User: Which surface of the target, a SPOR domain-containing protein from Bacteriovoracales, does this antibody Fv come to cover?

Target: MKKIIAILMLATSFFANAQTLREQCENAYYATGYVKLHQYKIVVNWARISDHALVELENILYSDNFKVLKEKELPNYKTLYVLKESNGEDAYYYEAALAKLESLTGNKASCVYDL

Starting Fv: VH: QVQLQQSGAELVKPGASVKLSCKASGYTFTSKYMYWVKQRPGQGLEWIGEIRPSSGSTNFNEKFKSKATLTVDKSSSTAYMQLSSLTSEDSAVYYCTRGRYFDYWGQGTLVTVSA VL: DIQMTQSPASLSVSVGETVTITCRASENVDKRIAWYQQKQGKSPQLLVYARSLLMDGVPSRFSGSGSGTQYSLKINSLQSEDFGSYYCQHQGLIGATFGGGTKLEIK

Structure prediction before any mutation:
């Protein structure tokens, strides 16, 4: 009983991590129409970012991977970014760039809702 | 080695237009934003605008929106700035510079507007 | 738009002295501050970016610091090649804002 439950939890963990944020947002766009295709939001907490991580983060934000659509200052040293995928890149490169952004910020990116 | 080579000095009459060039070498031209900066004699630095070379997308300082037009030629790795309806206030050195932190600068192009 | 107030506008100092140049932003700029040196007749050169990171080849006598709205460039044991103009800069999402500059002159 315990070994079967543990195996099932490991298997569900593997499958739960198989779908990227990009795929989640794309599926939500086609399922609902309230999610903007190829757009993502992430919050950066500047108090937690080292100076080197800042440089890497901004290199990704202002590279060929994304067009920064919105930068909104929030309370407590935070900034909301809304990003759009740049034309002409493969899905692989956008997925890698999103994963790096999440790693550098320590925050999850999410889909943009068209409300 | 990164270099930004700017076009030569311009002597122009009021009301004319001028097109300045900035040829990039030593890096992937589309990997970095290109920025343009104005410096009048004896004065400080003033941001004019930015261009994303991969898409041609631009943003301008409000002061320069009706004055400057930014373009790129990806095949020659060259950025351009056209200044229109020139007046004596446009007499300045104009720099191109690349990247989020302006890590490399062109040598500057002197524009002199003289009746 | 973010405004950058740089002080002092000029300094007259001797070789070997320590100087501090300050910039105040009109709002929190989250460490997105750079410092540039411009020698007479030359283009600006990046010294410090992301508040505290030195560009390669910049001597360790230069240091940047600050947080929130207040930032500083410090030059320890000033050398003859350090005279010129200095500019702070904030790099926002759209555009950049420079301080008014500090002219550093030999006494």
């Amino acid at each position: 009983m315990k070994k079967i439950i543990a195996i099932l939890m490991l298997a569900t963990s593997f499958f739960a991590n198989a779908q990227t944020l990009r795929e989640q947002c794309e599926n939500a766009y086609y399922a609902t129409g309230y999610v903007k295709l190829h757009q993502y939001k992430i919050v950066v907490n500047w108090a937690r970012i080292s100076d080197h991580a800042l440089v890497e983060l901004e290199n990704i934000l202002y590279s060929d991977n994304f067009k920064v659509l919105k930068e909104k200052e929030l309370p407590n040293y935070k900034t909301l970014y809304v990003l759009k995928e740049s034309n002409g890149e493969d899905a692989y490169y956008y997925e890698a760039a999103l994963a790096k952004l999440e790693s550098l910020t320590g925050n999850k990116a999410s889909c943009v809702y068209d409300l | 080695q990164v270099q930004l080579q700017q076009s030569g000095a311009e002597l122009v009459k009021p009301g004319a237009s001028v097109k300045l060039s900035c040829k990039a070498s030593g890096y992937t031209f589309t990997s970095k934003y290109m920025y343009w900066v104005k410096q009048r004699p004896g004065q400080g630095l003033e941001w004019i605008g930015e261009i994303r070379p991969s898409s041609g997308s631009t943003n301008f300082n409000e002061k320069f929106k009706s004055k400057a037009t930014l373009t790129v030629d990806k095949s020659s790795s060259t950025a351009y700035m056209q200044l229109s309806s020139l007046t004596s206030e446009d007499s300045a050195v104009y720099y191109c510079t690349r990247g989020r932190y302006f890590d490399y600068w062109g040598q500057g192009t002197l524009v002199t507007v003289s009746a | 738009d973010i405004q950058m107030t740089q002080s002092p506008a000029s300094l007259s100092v001797s070789v070997g002295e320590t100087v501090t140049i300050t910039c105040r932003a009109s709002e929190n700029v989250d460490k997105r501050i750079a410092w540039y040196q411009q020698k007479q007749g030359k283009s600006p050169q990046l010294l410090v970016y992301a508040r505290s990171l030195l560009m390669d080849g910049v001597p360790s006598r230069f240091s940047g610091s600050g947080s929130g709205t207040q930032y500083s460039l410090k030059i320890n044991s000033l050398q003859s090649e350090d005279f010129g103009s200095y500019y702070c800069q904030h790099q926002g999402l759209i555009g950049a804002t420079f301080g008014g500059g500090t002219k550093l002159e030999i006494k």

Advisor: It covers a helical stretch, the neighbouring strands and nearby loops. All structures and outcomes here come from prediction rather than measurement, so real binding may differ. Numbering is sequential along each chain. The starting Fv is the baseline, and the model cannot place it reliably on the target.

User: So VH Ser57 and VL Glu27 have no defined partners. What does VH S57N + VL E27R do?

Advisor: Predicted affinity is about the same, and the baseline stays. VH Asn57 grazes target Lys67 and VL Arg27 forms a salt bridge with target Glu73, but these contacts bring no clear benefit.

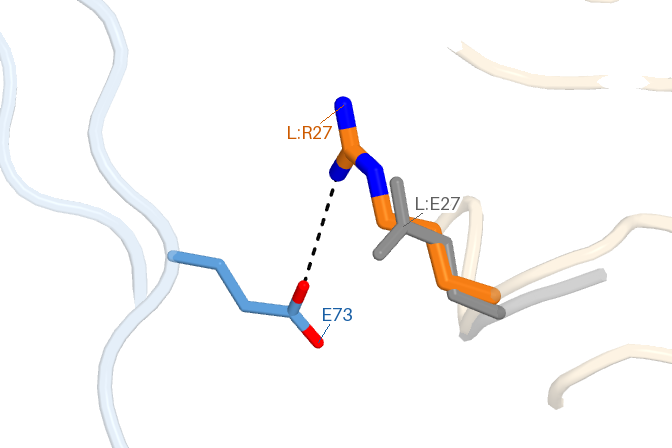
VL E27R beside target Glu73, with the old side chain gray, the new one orange and target residues blue. Dashes in these pictures mark polar contacts in a single prediction; the text goes by what most predictions agree on, which may be fewer bonds.

User: What about VH Y101F + VL L53F, in CDR-H3 and CDR-L2, again without known contacts?

Advisor: This is expected to hurt. The variant has no reliable pose either, so contacts cannot explain the loss.

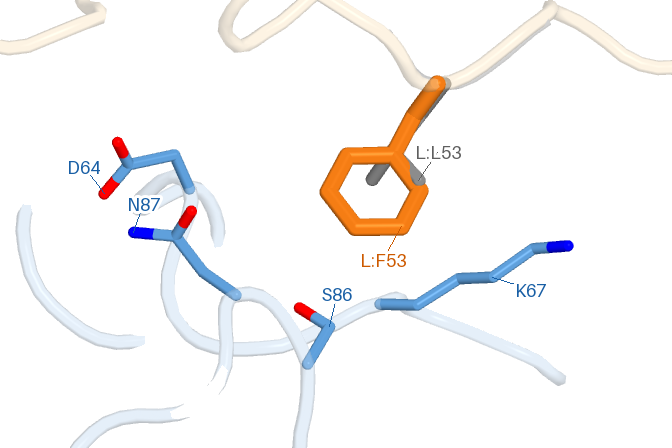
VL L53F near target Asp64, Lys67, Ser86 and Asn87, with the old binder laid onto the new pose.

User: And VH S54G + VH R100D, in CDR-H2 and CDR-H3?

Advisor: It is a predicted loss, with placement still uncertain. Swapping a positive charge for a negative one may suit this acidic surface poorly, though the glycine could also matter.

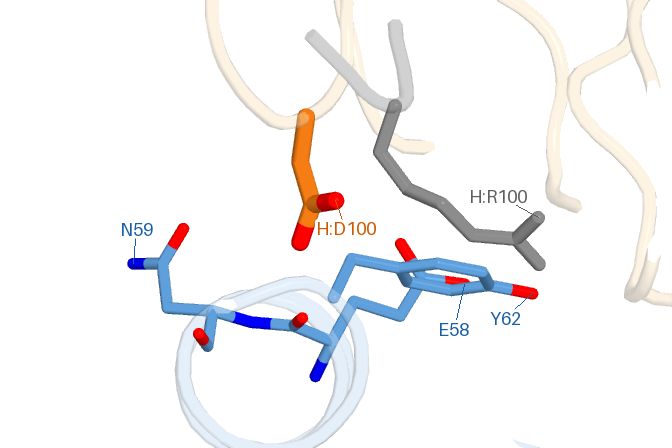
VH R100D near target Glu58, Asn59 and Tyr62.

User: How does VH R100I + VL K31M fare, with two basic residues turned hydrophobic?

Advisor: Predicted affinity is lower, and no dependable pose emerges. Losing positive charge is again a possible cause.

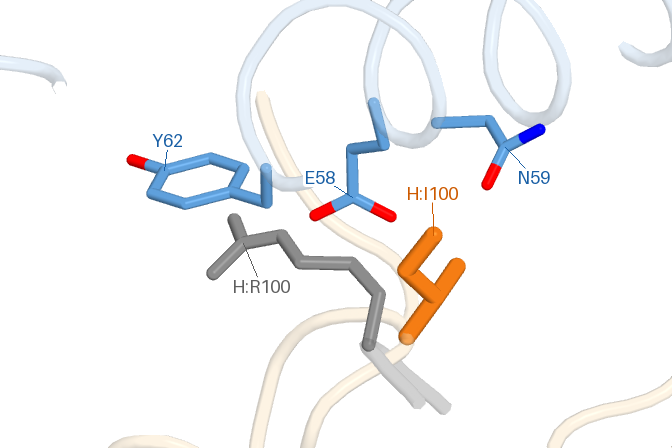
VH R100I near target Glu58, Asn59 and Tyr62.

User: What about VL K31R + VL L93Y, in CDR-L1 and CDR-L3 of the still unplaced Fv?

Advisor: The pair is expected to help and becomes the baseline. VL Arg31 hydrogen-bonds to the backbone of target Trp46 and Ile49, forms a salt bridge with Asp51 and rests against Leu54. VL Tyr93 hydrogen-bonds to target Trp46 and packs against it and Glu71. Arginine's broad guanidinium can reach several acceptors at once, which may anchor the pose, but the mutations share the credit.

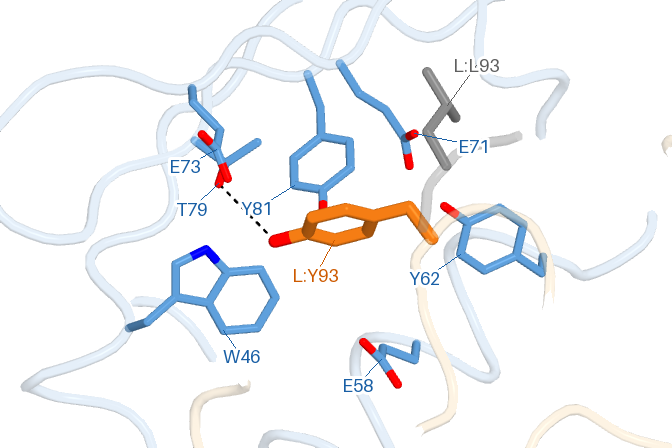
VL L93Y among target Trp46, Glu58, Tyr62, Glu71 and Tyr81.

User: VH Arg52 now pairs with target Asp64 and the backbone of Ser63 and Phe66. What does VH R52M + VL R31M do to this and the VL Arg31 site?

Advisor: It brings a large predicted loss, and the pose becomes uncertain. Methionine is long but lacks arginine's charge and hydrogen-bond donors, so both polar networks probably disappear.

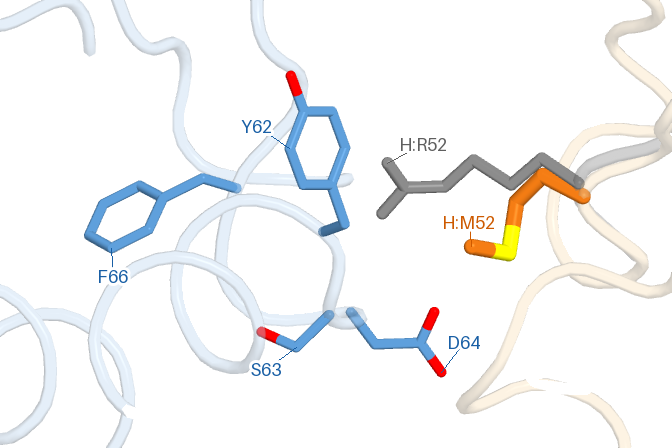
VH R52M near target Tyr62, Ser63, Asp64 and Phe66, with the variant laid onto the earlier pose.

User: VH Ser54 hydrogen-bonds to target Asp64, and VL Leu53 lies against Asp51 and His52. How about VH S54Y + VL L53S?

Advisor: Little change is predicted, so the baseline stands. The Fv docks differently, with VH Tyr54 against target Ala47 and Tyr77, and VL Ser53 skimming Ser63 and Asp64. That shift makes the original contacts hard to judge.

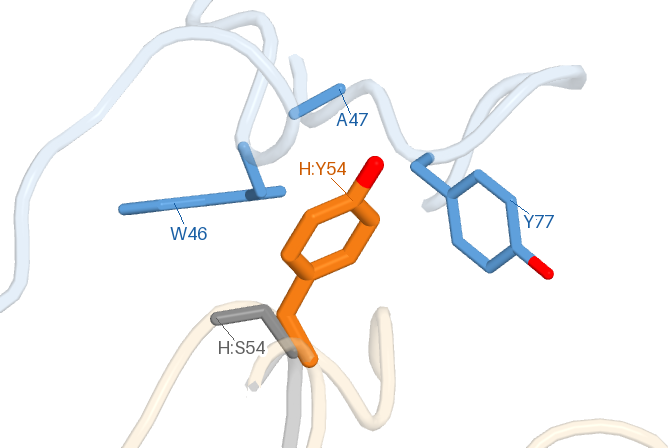
VH S54Y near target Trp46, Ala47 and Tyr77, with the old binder laid onto the new pose.

User: VH Thr30 hydrogen-bonds to target Asp64, while VH Tyr101 touches Val55 and hydrogen-bonds to Glu58. What follows from VH T30L + VH Y101G?

Advisor: Predicted affinity is much lower, with no trustworthy pose. Both hydroxyls go, and glycine presumably leaves a gap where the ring met the helix.

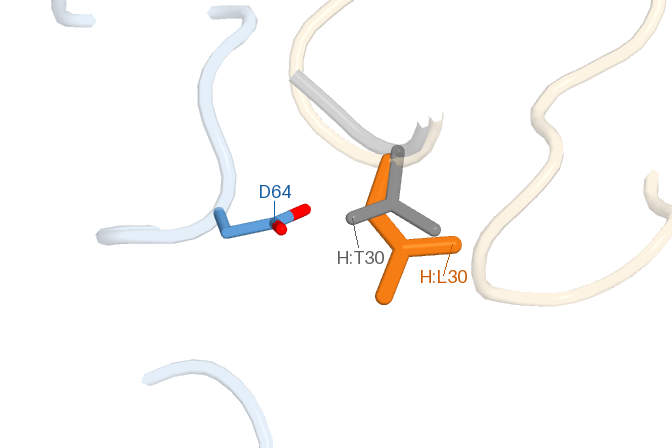
VH T30L near target Asp64, with the variant laid onto the earlier pose.

User: VL Arg31 holds target Asp51 and nearby backbone, and VL Tyr93 meets Trp46 and Glu71. What about VL R31K + VL Y93F?

Advisor: This is expected to hurt, and the pose is no longer dependable. Lysine keeps the charge with fewer ways to hydrogen-bond, and phenylalanine lacks the hydroxyl. Either could be responsible.

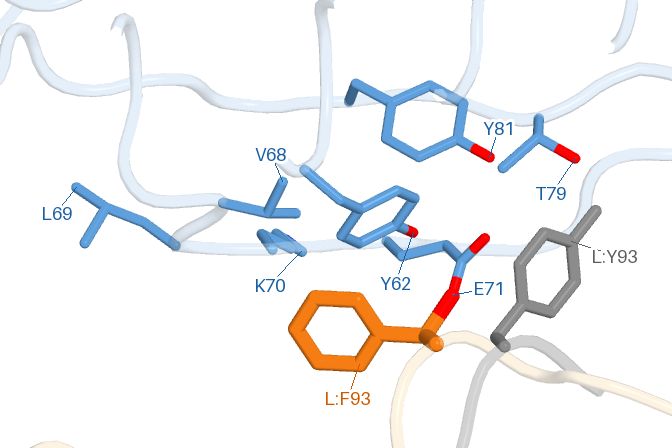
VL Y93F among target Tyr62, Val68, Leu69, Lys70 and Glu71.

User: And VL R31K + VL Y93I, replacing those same residues?

Advisor: This too is a predicted loss without a settled pose. The shared lysine is a suspect, but both variants also give up the tyrosine.

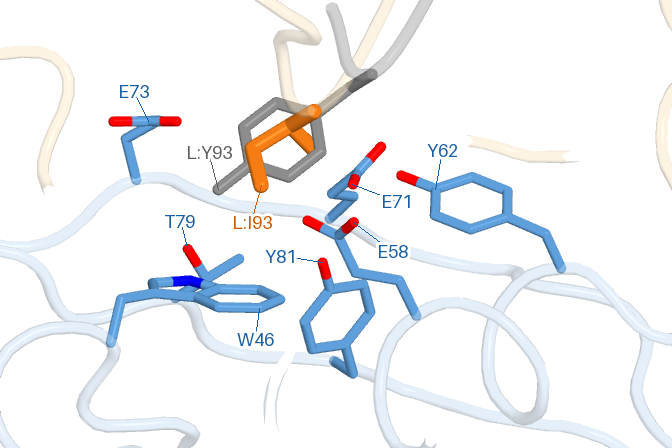
VL Y93I among target Trp46, Glu58, Tyr62, Glu71 and Tyr81.

User: VL Asp30 only brushes target Trp46 and Leu54. What if it changes along with the two residues on Asp51, in VL D30L + VL R31H + VL L53I?

Advisor: Predicted affinity holds level, and the baseline is kept. VL Leu30 packs against target Trp46 and Tyr77, VL Ile53 keeps leucine's partners, and VL Tyr93 picks up Val68. VL His31 hydrogen-bonds to target Asp51 and touches Leu54 but misses the backbone. The added packing may offset that loss.

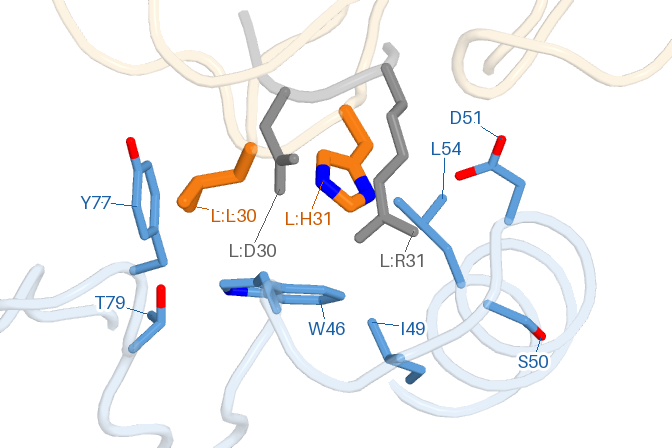
VL R31H and VL D30L near target Trp46, Ile49, Asp51, Leu54 and Tyr77.

User: VH Thr30 bonds to target Asp64, VH Tyr33 leans on Tyr62, and VL Asp30 makes little contact. What does VH T30H + VH Y33H + VL D30H give?

Advisor: A large predicted gain makes this the baseline. VL His30 packs against target Trp46 and Tyr77 and hydrogen-bonds to Glu73, while the VH histidines make only glancing contact around Asp64. VL Arg32 trades its salt bridge to target Glu58 for one to Glu71 and gains Leu54, and VH Arg52 reaches the Asp64 backbone. A polar ring plausibly suits VL position 30 better than an acid does, though no mutation is isolated.

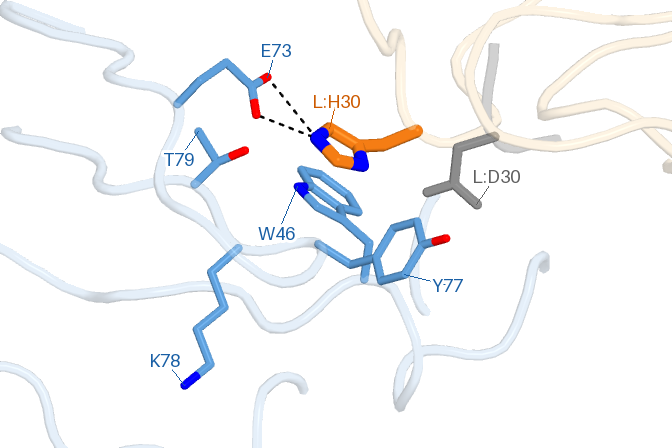
VL D30H near target Trp46, Glu73, Tyr77 and Thr79.

User: VL Tyr93 now lies against target Tyr62, Val68, Lys70 and Glu71, and VL Val29 has no lasting contact. What about VL V29I + VL Y93F?

Advisor: Predicted affinity is higher, and both mutations join the baseline. VL Phe93 packs along target Val68 through Glu71, with a backbone hydrogen bond to Glu71. The hydroxyl seems dispensable here, with VL Arg31 present. VL Ile29 has no steady partner, but it might help shape its loop.

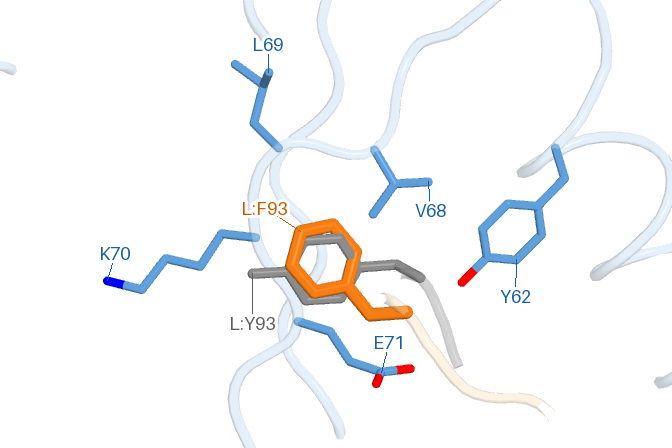
VL Y93F beside target Tyr62, Val68, Leu69, Lys70 and Glu71.

User: How does VL H30D + VL R31K + VL F93I fare, changing the residues on target Glu73, Asp51 and that strand?

Advisor: It is expected to hurt badly, and the model loses confidence in the pose. Aspartate may repel target Glu73, on top of any cost from the other mutations.

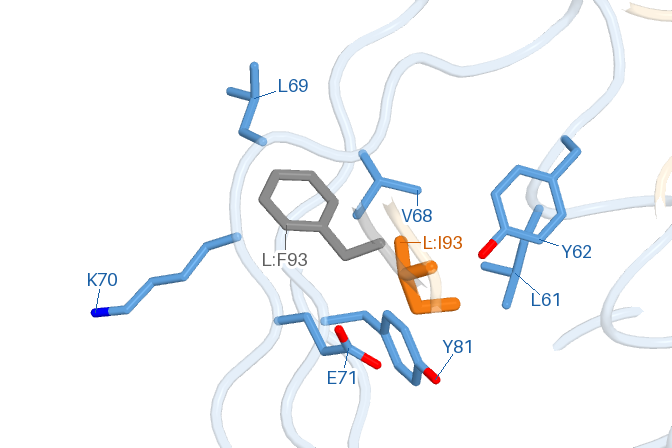
VL F93I among target Leu61, Tyr62, Val68, Glu71 and Tyr81.

User: And VL R31K + VL F93I at those sites, keeping VL His30?

Advisor: The predicted loss is again large, although a pose survives. VL Lys31 keeps target Asp51 and the Ile49 backbone but loses Trp46 and Leu54. VL Ile93 retains Val68 and Glu71, trading Leu69 and Lys70 for Leu61, Tyr62 and Tyr81. Charge alone may be insufficient at VL position 31, though the missing ring could also contribute.

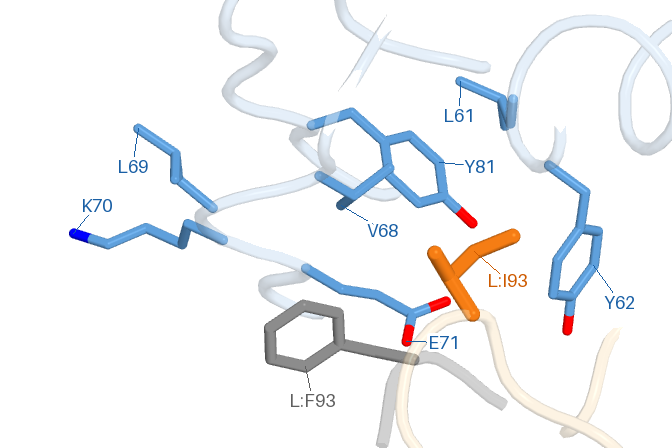
VL F93I beside target Leu61, Tyr62, Val68, Glu71 and Tyr81.

User: VH His30 now packs against and hydrogen-bonds to target Glu89, and VL His30 meets Trp46, Tyr77 and Glu73. What about VH H30T + VL H30L?

Advisor: Predicted affinity falls sharply. VH Thr30 just grazes target Asp64, and VL Leu30 keeps only Trp46. VL Arg32 regains its salt bridge with target Glu58, but that apparently cannot replace the histidines' bonds to the glutamates.

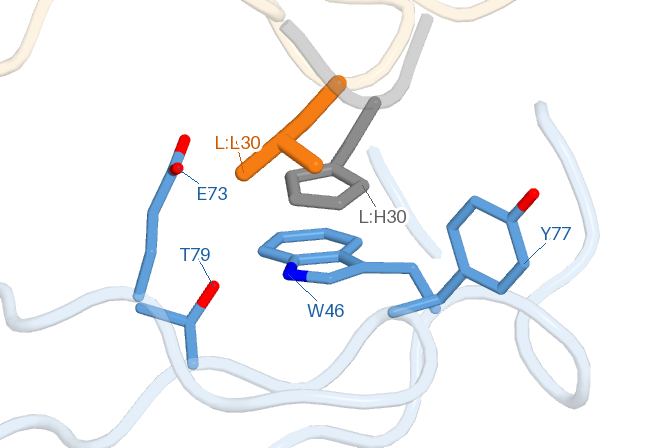
VL H30L near target Trp46, Glu73, Tyr77 and Thr79.

User: In CDR-L2, VL Ala50 lightly touches target Asp51, Leu54 and Val55, and VL Ser52 hydrogen-bonds to Asp51. What does VL A50M + VL S52R do?

Advisor: It is expected to hurt. VL Met50 packs against those same residues, VL Arg52 forms a salt bridge with target Asp51, and VL His30 gains a hydrogen bond to Trp46. However, VL His30, Arg31 and Arg32 lose packing against target Tyr77, Leu54 and Trp46, respectively. The extra bulk may displace CDR-L1.

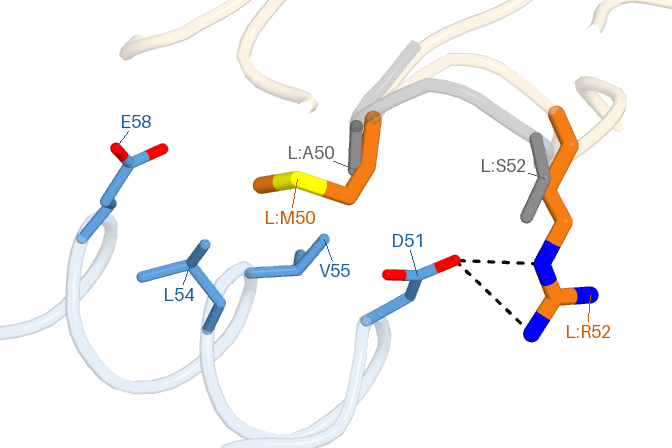
VL A50M and VL S52R near target Asp51, Leu54, Val55 and Glu58.

User: Which design is best overall, and what does this target want?

Advisor: It is the baseline carrying VH T30H + VH Y33H + VL V29I + VL D30H + VL K31R + VL L93F. Its predicted affinity is far higher than the start's, with moderate confidence in the interface.

Final Fv: VH: QVQLQQSGAELVKPGASVKLSCKASGYTFHSKHMYWVKQRPGQGLEWIGEIRPSSGSTNFNEKFKSKATLTVDKSSSTAYMQLSSLTSEDSAVYYCTRGRYFDYWGQGTLVTVSA VL: DIQMTQSPASLSVSVGETVTITCRASENIHRRIAWYQQKQGKSPQLLVYARSLLMDGVPSRFSGSGSGTQYSLKINSLQSEDFGSYYCQHQGFIGATFGGGTKLEIK

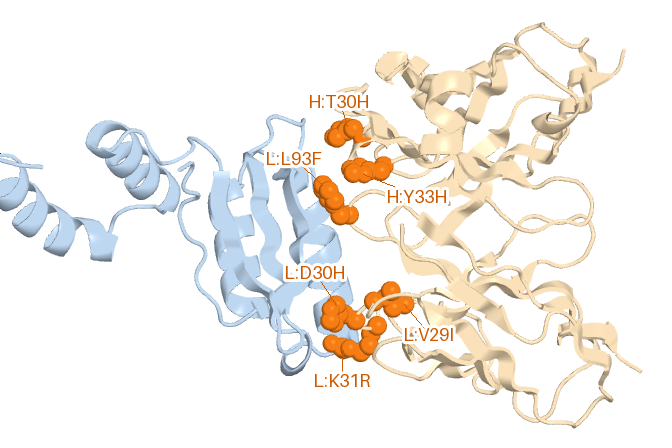
The final complex, with the target pale blue, the binder pale orange and side chains that differ from the start as orange spheres.

The predictions favor positive charges and hydrogen-bond donors facing the target's acids, with rings alongside. In VL, that means Arg31 on target Asp51 and the nearby backbone, His30 on Trp46, Tyr77 and Glu73, Arg32 on Glu71, and Phe93 along the Val68 strand. In VH, it means His30 on target Glu89, His33 and Arg52 on the backbone from Tyr62 to Phe66, and Arg100 and Tyr101 on Glu58.

They disfavor lysine or methionine at VL position 31, removing the VH arginines, replacing both position 30 histidines, and enlarging VL positions 50 and 52 together. Since mutations always come in groups, these preferences are firmer for the combinations than for any single residue.